Minibinder replacements against a bdelloid endonuclease/exonuclease/phosphatase domain-containing protein

The target, a protein from Bdelloidea or possibly one domain of it: MASSMKWSVPETIDIAKHKSQQEFVVISWNVLHMIHEINYVYDSSPVINRYSINNDFSNEKIRLNDITKTLSELLIKHSTMECFICLQEVPGDLLPMLHEMFDSHANSILACKPVMHIQTYSRKPRIRVRQGSSVYNDSNESLVTIHYNPKIISIEKALGLENEKKSVLYNDQVLWTPCPTDAGKGALTVTTISGLSVVNAHVPYNNQAASLLLRNILWPENNNPFVFVGDINRGSKAFMNIVTKITVRKPSSNLLFPITTHKPTRVGLSPNGTLYKVWIDHYLVSASLKHLAISPAMVYDDIGDISDHYPILLQFKNT

The starting design, a minibinder of 65 residues: DAFEDAFDRLKDFLERNRFEVSDEDAREFVRRKFREDRDRDDDDFFSFSVTIPPDPDGSRSFTLR

A model of the two together, with the target as the first chain:
């Protein structure tokens, strides 16, 4: 394997973008990086209890297997349509499990191997070492956008690109937008050959930091199809107040429309031990996509306490 | 020091994913990121992008940015 390989598309390729948008689904899930749970003083969270993390930090591997199984099921369920899975708080140890799972499904249940776009950061872990317990040492945390397009081969043939290597022909454009004042927070934008942009966001809890991040996102200017999703760390009204201020001077055709989930998206634990549920994972869709969205967005809480967030899903009809 | 910490963290990431990169290439990547990111607020953070495309010829490939 080469020490570093850069994938490039020749600058002079006149690719007429594939304008037709097939049906697609956008899924978002904050999978919980265990460092955040371990750093809390309160050791009785549902996730820690389900996996007995406080007894043995190696039990985290069991949780990561459950995450991988859930994602495998979501990909298989949507294997006939274009699928985006937007993940936040992805531990470094999950990444090899995901591309192994992709390898096992490619060219069989899945028409092709999904592309994985990763924005990762590492920091010195703040791990409390418990007496007699193992040490948790995964210092990598990522935003990950998985892009699966079962019709990519047909699109390549329609564009006359079947002689190119497949990695060149996926042709996703990727942009990272960091939060200037909260390291590790940001937005990973994927723009496909059909012109669809999908933003995977992990927005700071602090409102000023959130505003700085959101101001830097390339919001759509015209009828371009655009989906924004992720862990927003606040309710939809508070989120839209920030977005409206940032976009007030945009043309009306660029208006962004929230799509509500049918259930709360996260379970939290108060200091007194009471569980509570909140809506803090949200969709914004462009005007061009609003009436294609199959509302409401769904919450997959059947998985239980794999994460303190649940996967959310929004499906879009074709034109 | 901040450079060696970032190099160690990059090597940890590469090993976890079974990505094969020489120490020389990894150090050069870290040097490039340090030159590009002069306004870093926190020496404890090192950030980078990876794309793992489909395997058109059966080999595993990736890019670093």
């Amino acid at each position: 394997m080469a020490s570093s390989m850069k994938w490039s598309v020749p600058e002079t390729i006149d690719i007429a973008k594939h304008k037709s948008q097939q049906e697609f689904v956008v899924i978002s899930w904050n999978v919980l990086h265990m460092i955040h749970e371990i750093n809390y003083v309160y050791d009785s969270s549902p996730v820690i209890n389900r996996y007995s993390i406080n007894n043995d930090f190696s039990n985290e591997k069991i949780r990561l297997n459950d995450i991988t199984k859930t994602l495998s099921e979501l990909l298989i369920k949507h294997s006939t349509m274009e699928c985006f899975i937007c993940l936040q708080e992805v531990p470094g140890d999950l990444l090899p499990m995901l591309h192994e799972m992709f390898d096992s499904h490619a060219n069989s249940i899945l028409a092709c191997k999904p592309v994985m776009h990763i924005q990762t950061y590492s920091r010195k872990p703040r791990i409390r070492v418990r007496q007699g317990s193992s040490v948790y040492n995964d210092s990598n945390e990522s935003l990950v956008t998985i892009h699966y397009n079962p019709k990519i081969i047909s699109i390549e043939k329609a564009l006359g690109l079947e002689n190119e290597k497949k990695s060149v022909l996926y042709n996703d454009q990727v942009l990272w937008t960091p939060c200037p004042t909260d390291a590790g927070k940001g937005a990973l934008t994927v723009t496909t050959i059909s012109g669809l942009s999908v933003v995977n966001a992990h927005v700071p809890y602090n409102n000023q930091a959130a505003s700085l991040l959101l101001r830097n996102i390339l919001w759509p200017e015209n009828n371009n199809p655009f989906v924004f999703v992720g862990d927003i760390n606040r309710g939809s009204k508070a989120f839209m107040n920030i977005v409206t201020k940032i976009t007030v001077r945009k043309p009306s055709s660029n208006l962004l429309f929230p799509i509500t989930t049918h259930k709360p998206t996260r379970v939290g634990l108060s200091p007194n031990g009471t569980l509570y549920k909140v809506w803090i994972d949200h969709y914004l869709v462009s005007a061009s996509l609003k009436h294609l969205a199959i509302s409401p967005a769904m919450v997959y809480d059947d998985i239980g306490d794999i994460s303190d967030h649940y996967p959310i899903l929004l499906q879009f009809k074709n034109t | 020091d901040a450079f060696e910490d970032a190099f160690d963290r990059l090597k940890d990431f590469l090993e976890r994913n079974r990505f094969e990169v020489s120490d020389e290439d990894a150090r050069e990547f870290v040097r490039r990121k340090f030159r590009e990111d002069r306004d870093r607020d926190d020496d404890d953070f090192f950030s980078f992008s990876v794309t793992i495309p489909p395997d058109p010829d059966g080999s595993r490939s990736f890019t670093l940015r």

The site centred on a target strand running from Val115 to Ser122, which paired backbone to backbone with the binder's first strand and the loop before it. Alongside lay a target helix bearing Asp93, Leu95, His99 and Asp103, approached by the binder's first helix. All structures and outcomes here were computed, so each statement about binding is a prediction rather than a measurement.

1. The first design put glutamate in place of the binder's Asp5, isoleucine in place of Pro54 and threonine in place of Arg60. The modelled interaction became far weaker. Asp5 had formed a salt bridge with target Lys124, Pro54 had rested against target Val115 and Tyr170, and Arg60 had engaged target His99 and Asp103. The variant could not be placed reliably, and no single replacement could be blamed. The starting sequence remained the working design.

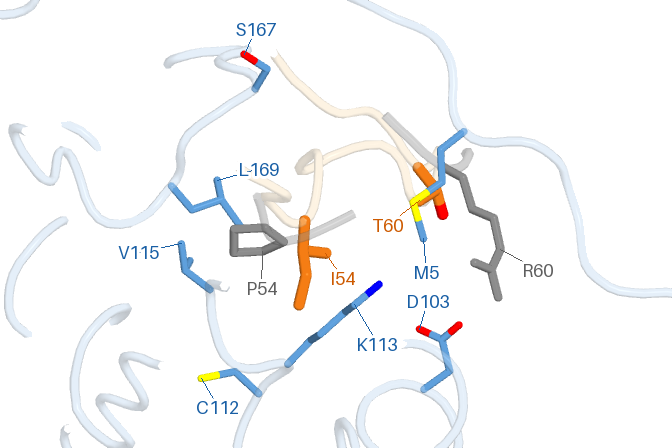
Isoleucine in place of Pro54 and threonine in place of Arg60, with old side chains gray, new ones orange and target residues, including Asp103, Lys113 and Val115, blue. Each close-up shows one of several predicted models, with close polar atoms joined by dashes; the text goes by what most predictions agree on, which may be fewer bonds.

2. With leucine in place of Phe19 and glutamine in place of Ser47, the modelled interaction grew stronger, and this became the working design. Loop position 19 had no steady contact before or after. On the first strand, Gln47 kept serine's hydrogen bond to target Gln119 and its packing against Tyr121, but lost the bond to the Thr120 backbone. The binder's helix gained contacts, including Phe13 against target Ile118, while some polar contacts elsewhere disappeared. Glutamine was the likelier contributor, given its location, but was never tested alone.

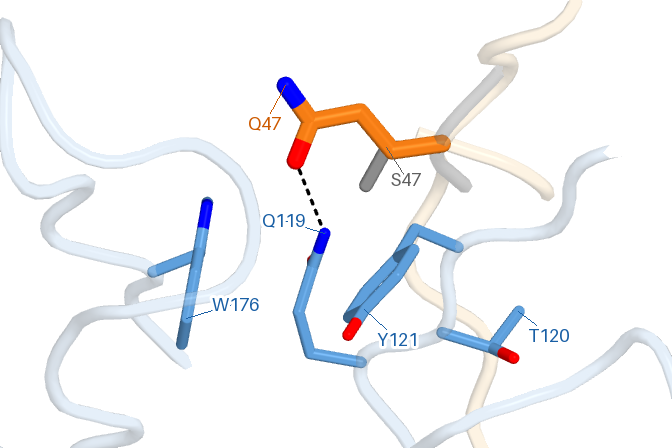
Glutamine in place of Ser47, with target Gln119, Thr120, Tyr121 and Trp176.

3. Threonine in place of Asn17 and valine in place of Ile52 made the modelled interaction much weaker and were dropped. From the helix, Asn17 had touched target Leu95 and hydrogen-bonded to His99. From the strand, Ile52 had packed against target His99, Met116 and Ile118. The new side chains may have been too short to cover this shared patch, though there was no dependable pose to inspect.

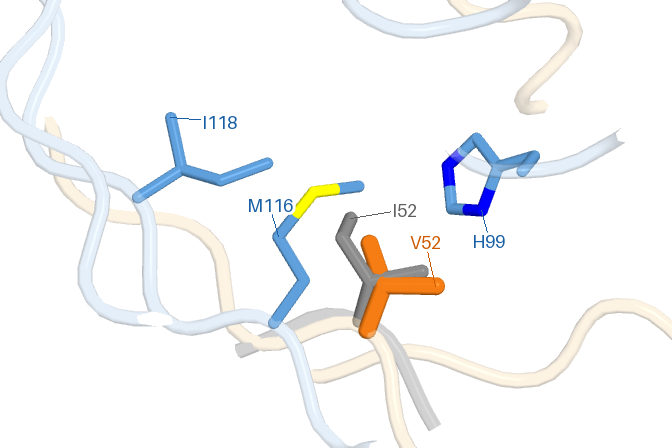
Valine in place of Ile52, with target His99, Met116 and Ile118.

4. Phenylalanine in place of Arg16, in the first helix, left the modelled interaction about the same and was not kept. Arginine had made a salt bridge with target Asp93 and a hydrogen bond to the Gly92 backbone. The ring lay against both residues and also target Pro96, so added packing perhaps offset the lost polar bonds.

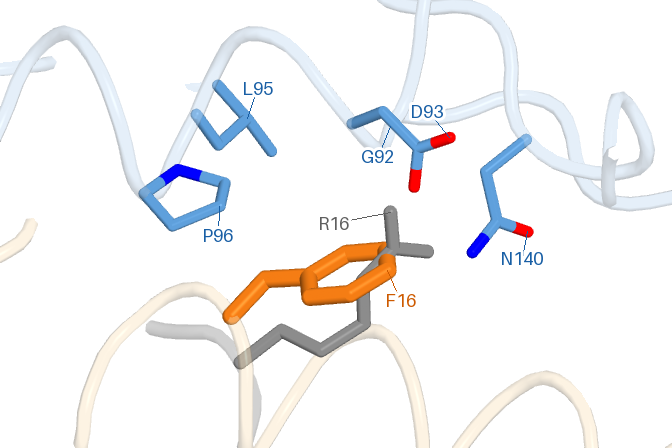
Phenylalanine in place of Arg16, with target Gly92, Asp93 and Pro96.

5. Next came phenylalanine in place of Thr51 and isoleucine in place of Pro53, both on the first strand. The modelled interaction weakened sharply, and the working design stood. Thr51 had hydrogen-bonded to target His117 and packed against it and Leu169, whereas Pro53 had only grazed Leu169. No credible pose emerged. A bulky ring lacking threonine's hydroxyl plausibly suited His117 poorly, but the two effects could not be separated.

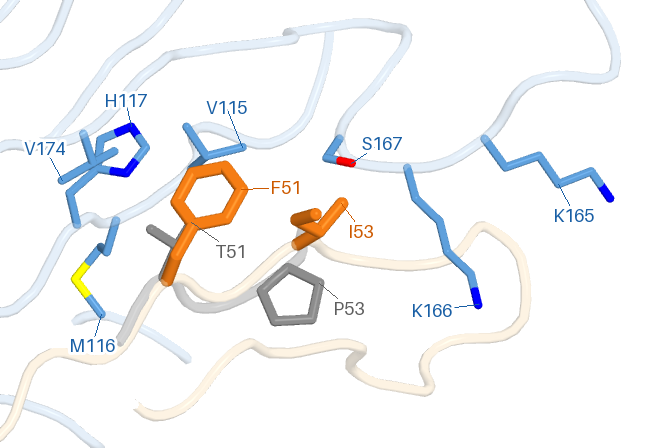
Phenylalanine in place of Thr51 and isoleucine in place of Pro53, with target Val115, Met116 and His117.

6. This design carried valine in place of Phe45, glycine in place of Gln47 and leucine in place of Asp55. Its modelled interaction was weaker, so it was set aside. Val45 still met target Tyr121, and position 55 remained marginal. Gly47, however, gave up the side-chain hydrogen bond to target Gln119 and most of the contact with Tyr121. That loss, together with glycine's poor fit in strands, seemed the likeliest cause.

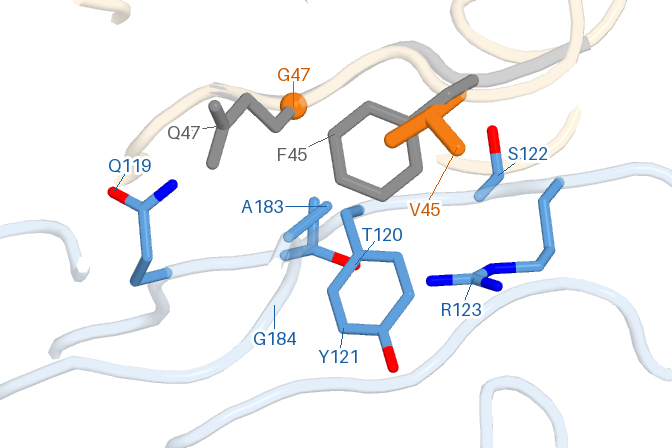
Valine in place of Phe45 and glycine in place of Gln47, with target Gln119, Tyr121 and Ala183.

7. Glutamate in place of Phe46, just before the first strand, gave a far weaker modelled interaction and was discarded. Phe46's only steady contact had been a backbone hydrogen bond with target Ser122, which glutamate could in principle also make, yet the variant had no trustworthy pose. The ring may have supported the binder's own structure, or another negative charge may have unsettled an already acidic loop.

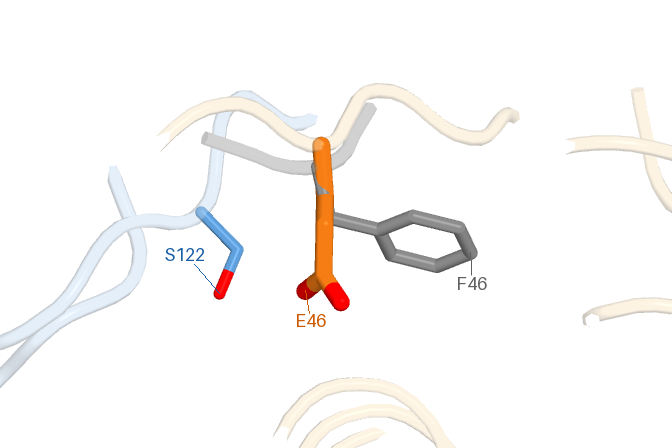
Glutamate in place of Phe46, with target Ser122.

8. With isoleucine in place of Val50, midway along the first strand, the modelled interaction became far weaker, and valine stayed. The backbone bond with target Ile118 survived, and isoleucine even added packing there, while only the contact of binder Asp5 with target Lys124 was lost. The contacts did not explain so large an effect from one extra carbon.

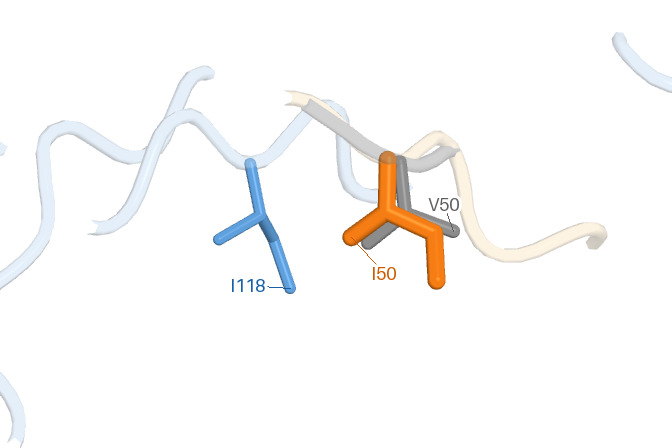
Isoleucine in place of Val50, with target Ile118.

9. Leucine in place of Val21, in a binder loop, strengthened the modelled interaction and entered the working design. Valine had brushed target Ser4, and leucine made no lasting contact. Elsewhere, binder Gln47 gained a hydrogen bond to target Trp176 and binder Asn17 settled against target His99, although some other packing was lost. The benefit was presumably indirect, perhaps through the binder's internal packing.

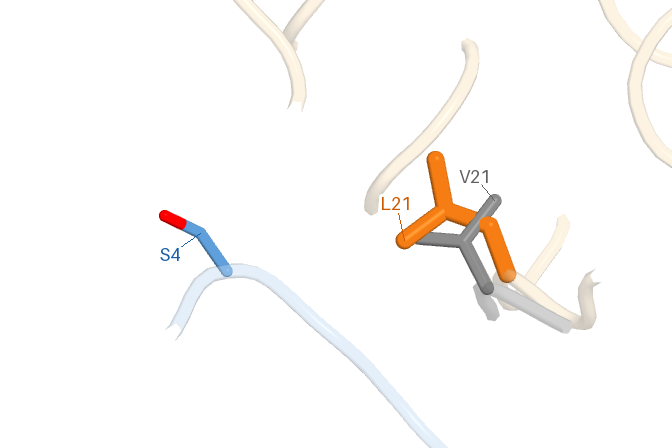
Leucine in place of Val21, with target Ser4.

10. Valine in place of Asp44 and tyrosine in place of Phe46 weakened the modelled interaction, and neither was retained. Asp44 had lain against target Lys124, whereas valine only skimmed the surface. Tyr46 kept the backbone bond with target Ser122 and added packing there. The loop gained backbone bonds, but binder Phe45 left target Tyr121, Ala183 and Gly184, which may have cost more than those bonds returned.

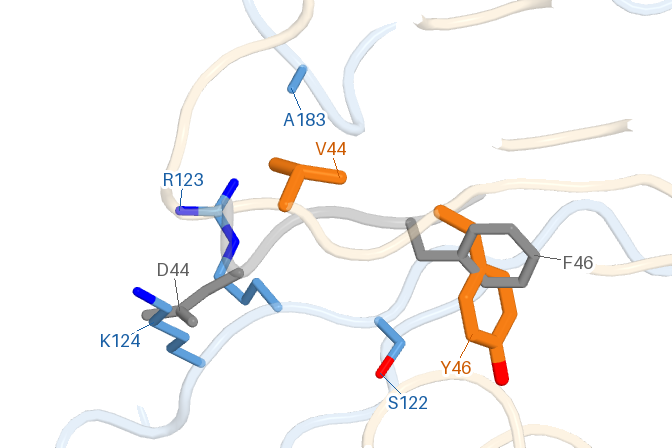
Valine in place of Asp44 and tyrosine in place of Phe46, with target Ser122, Arg123, Lys124 and Ala183.

11. Phenylalanine went in place of Arg9 and tyrosine in place of Phe62. A stronger modelled interaction made this the working design. From the first helix, Arg9 had stretched along target Ser122, Arg123 and Lys124, bonding to the Arg123 backbone. Phe9 instead nestled against target Thr120, Tyr121, Ser122 and Asn140. Position 62, on the second strand, made only glancing contact either way. Trading a positive charge near basic residues for a well-seated ring probably helped, though that replacement was not isolated.

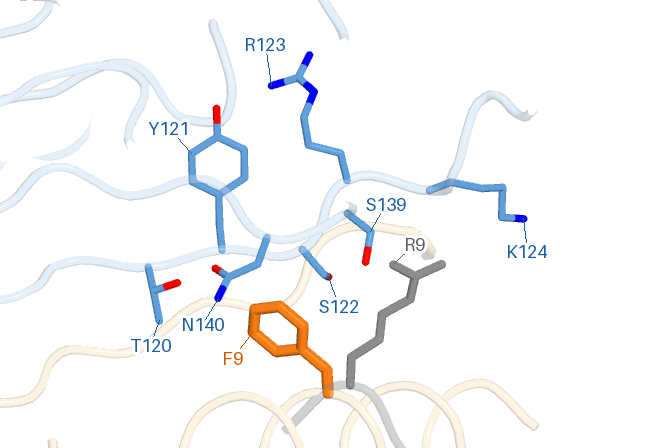
Phenylalanine in place of Arg9, with target Thr120 through Lys124 and Asn140.

12. With asparagine in place of Asp41, valine in place of Phe45 and threonine in place of Pro53, the modelled interaction got stronger, and all were carried forward. Position 41 had no steady contact in either form. Val45 preserved packing against target Tyr121 and Ala183, though not Gly184, and Thr53 touched the target only lightly. Nearby, binder Pro54 gained contact with target Pro114, and binder Asp55 with target Lys165. Threonine suits strands better than proline and may have helped this segment settle. Valine's presence here also suggested it had not been the main problem in design 6.

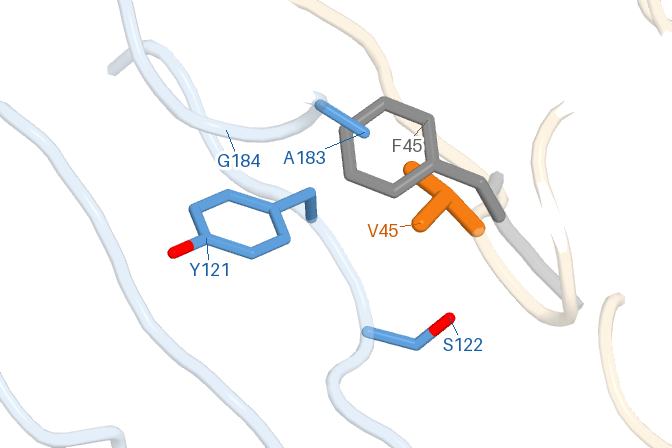
Valine in place of Phe45, with target Tyr121, Ser122, Ala183 and Gly184.

13. Aspartate in place of Phe46, glutamate in place of Phe48 and asparagine in place of Ser49 left the modelled interaction far weaker, and the working design was unchanged. The original residues had hydrogen-bonded along the target strand between Ile118 and Ser122, with Phe48 also packed against target Thr120. No reliable pose remained. Echoing design 7, exchanging rings for acids may have destabilized the pairing segment.

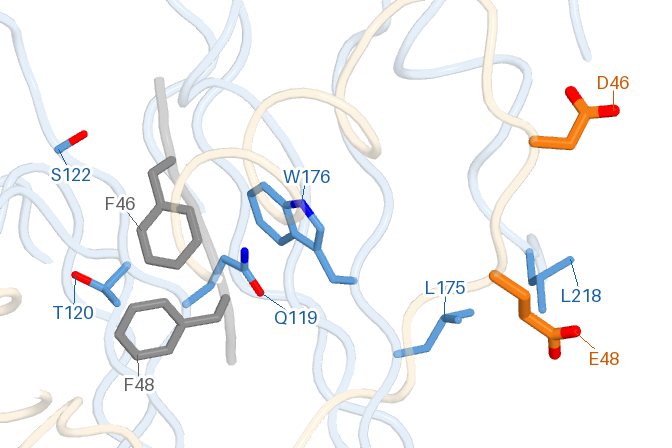
Aspartate in place of Phe46 and glutamate in place of Phe48, laid onto the earlier design's pose, with target Gln119, Thr120 and Ser122.

14. Glutamine in place of both Asp44 and Val45, with phenylalanine in place of Pro54, left the modelled interaction essentially unchanged, and none was adopted. The pose shifted. Gln44 lost the salt bridge to target Lys124, while Gln45 kept valine's packing and bonded to the target Ser122 backbone as binder Phe46 let go of it. Phe54 left target Val115 and Tyr170 for a patch including His99, Phe102, Leu110 and Met116. Gains and losses apparently cancelled.

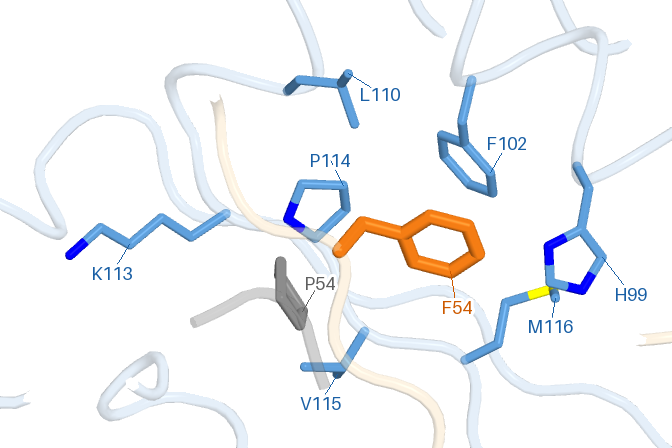
Phenylalanine in place of Pro54, with target His99, Phe102, Leu110, Pro114 and Met116.

Design 12 was the best overall, with a confidently predicted interface and a modelled interaction far stronger than at the start. It carried the replacements Phe9, Leu19, Leu21, Asn41, Val45, Gln47, Thr53 and Tyr62.

Its sequence: DAFEDAFDFLKDFLERNRLELSDEDAREFVRRKFREDRDRNDDDVFQFSVTITPDPDGSRSYTLR

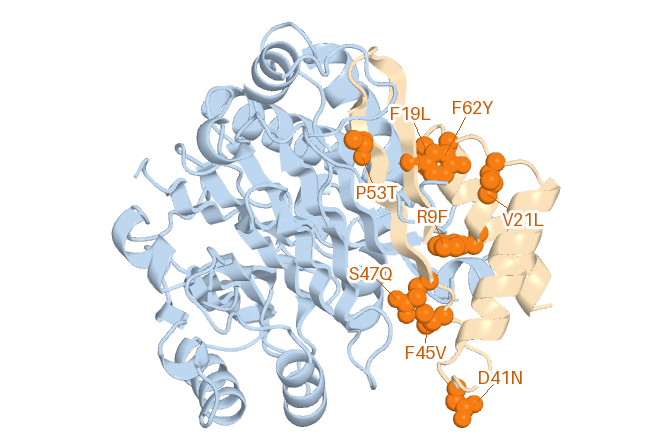
The whole final complex, with the target pale blue, the binder pale orange and side chains that differ from the start as orange spheres.

The predictions favored a binder whose residues 46 to 52 paired with the target backbone from Ser122 to Met116. Along that segment they favored phenylalanine at 46 and 48, glutamine at 47 reaching target Gln119, Tyr121 and Trp176, valine at 50, threonine at 51 facing target His117, and isoleucine at 52. Position 45 accepted varied side chains that stayed against target Tyr121 and Ala183. On the binder's helix, the favored arrangement had rings at 9 and 13 over target Thr120, asparagine at 17 beside target His99, and either arginine or phenylalanine at 16. Leucine at 21 helped without steady contact. The predictions most clearly disfavored glutamate at 46 and isoleucine at 50. Designs with several replacements argued, less certainly, against glycine at 47, an acid at 48, a ring at 51 and shorter side chains at 17 and 52.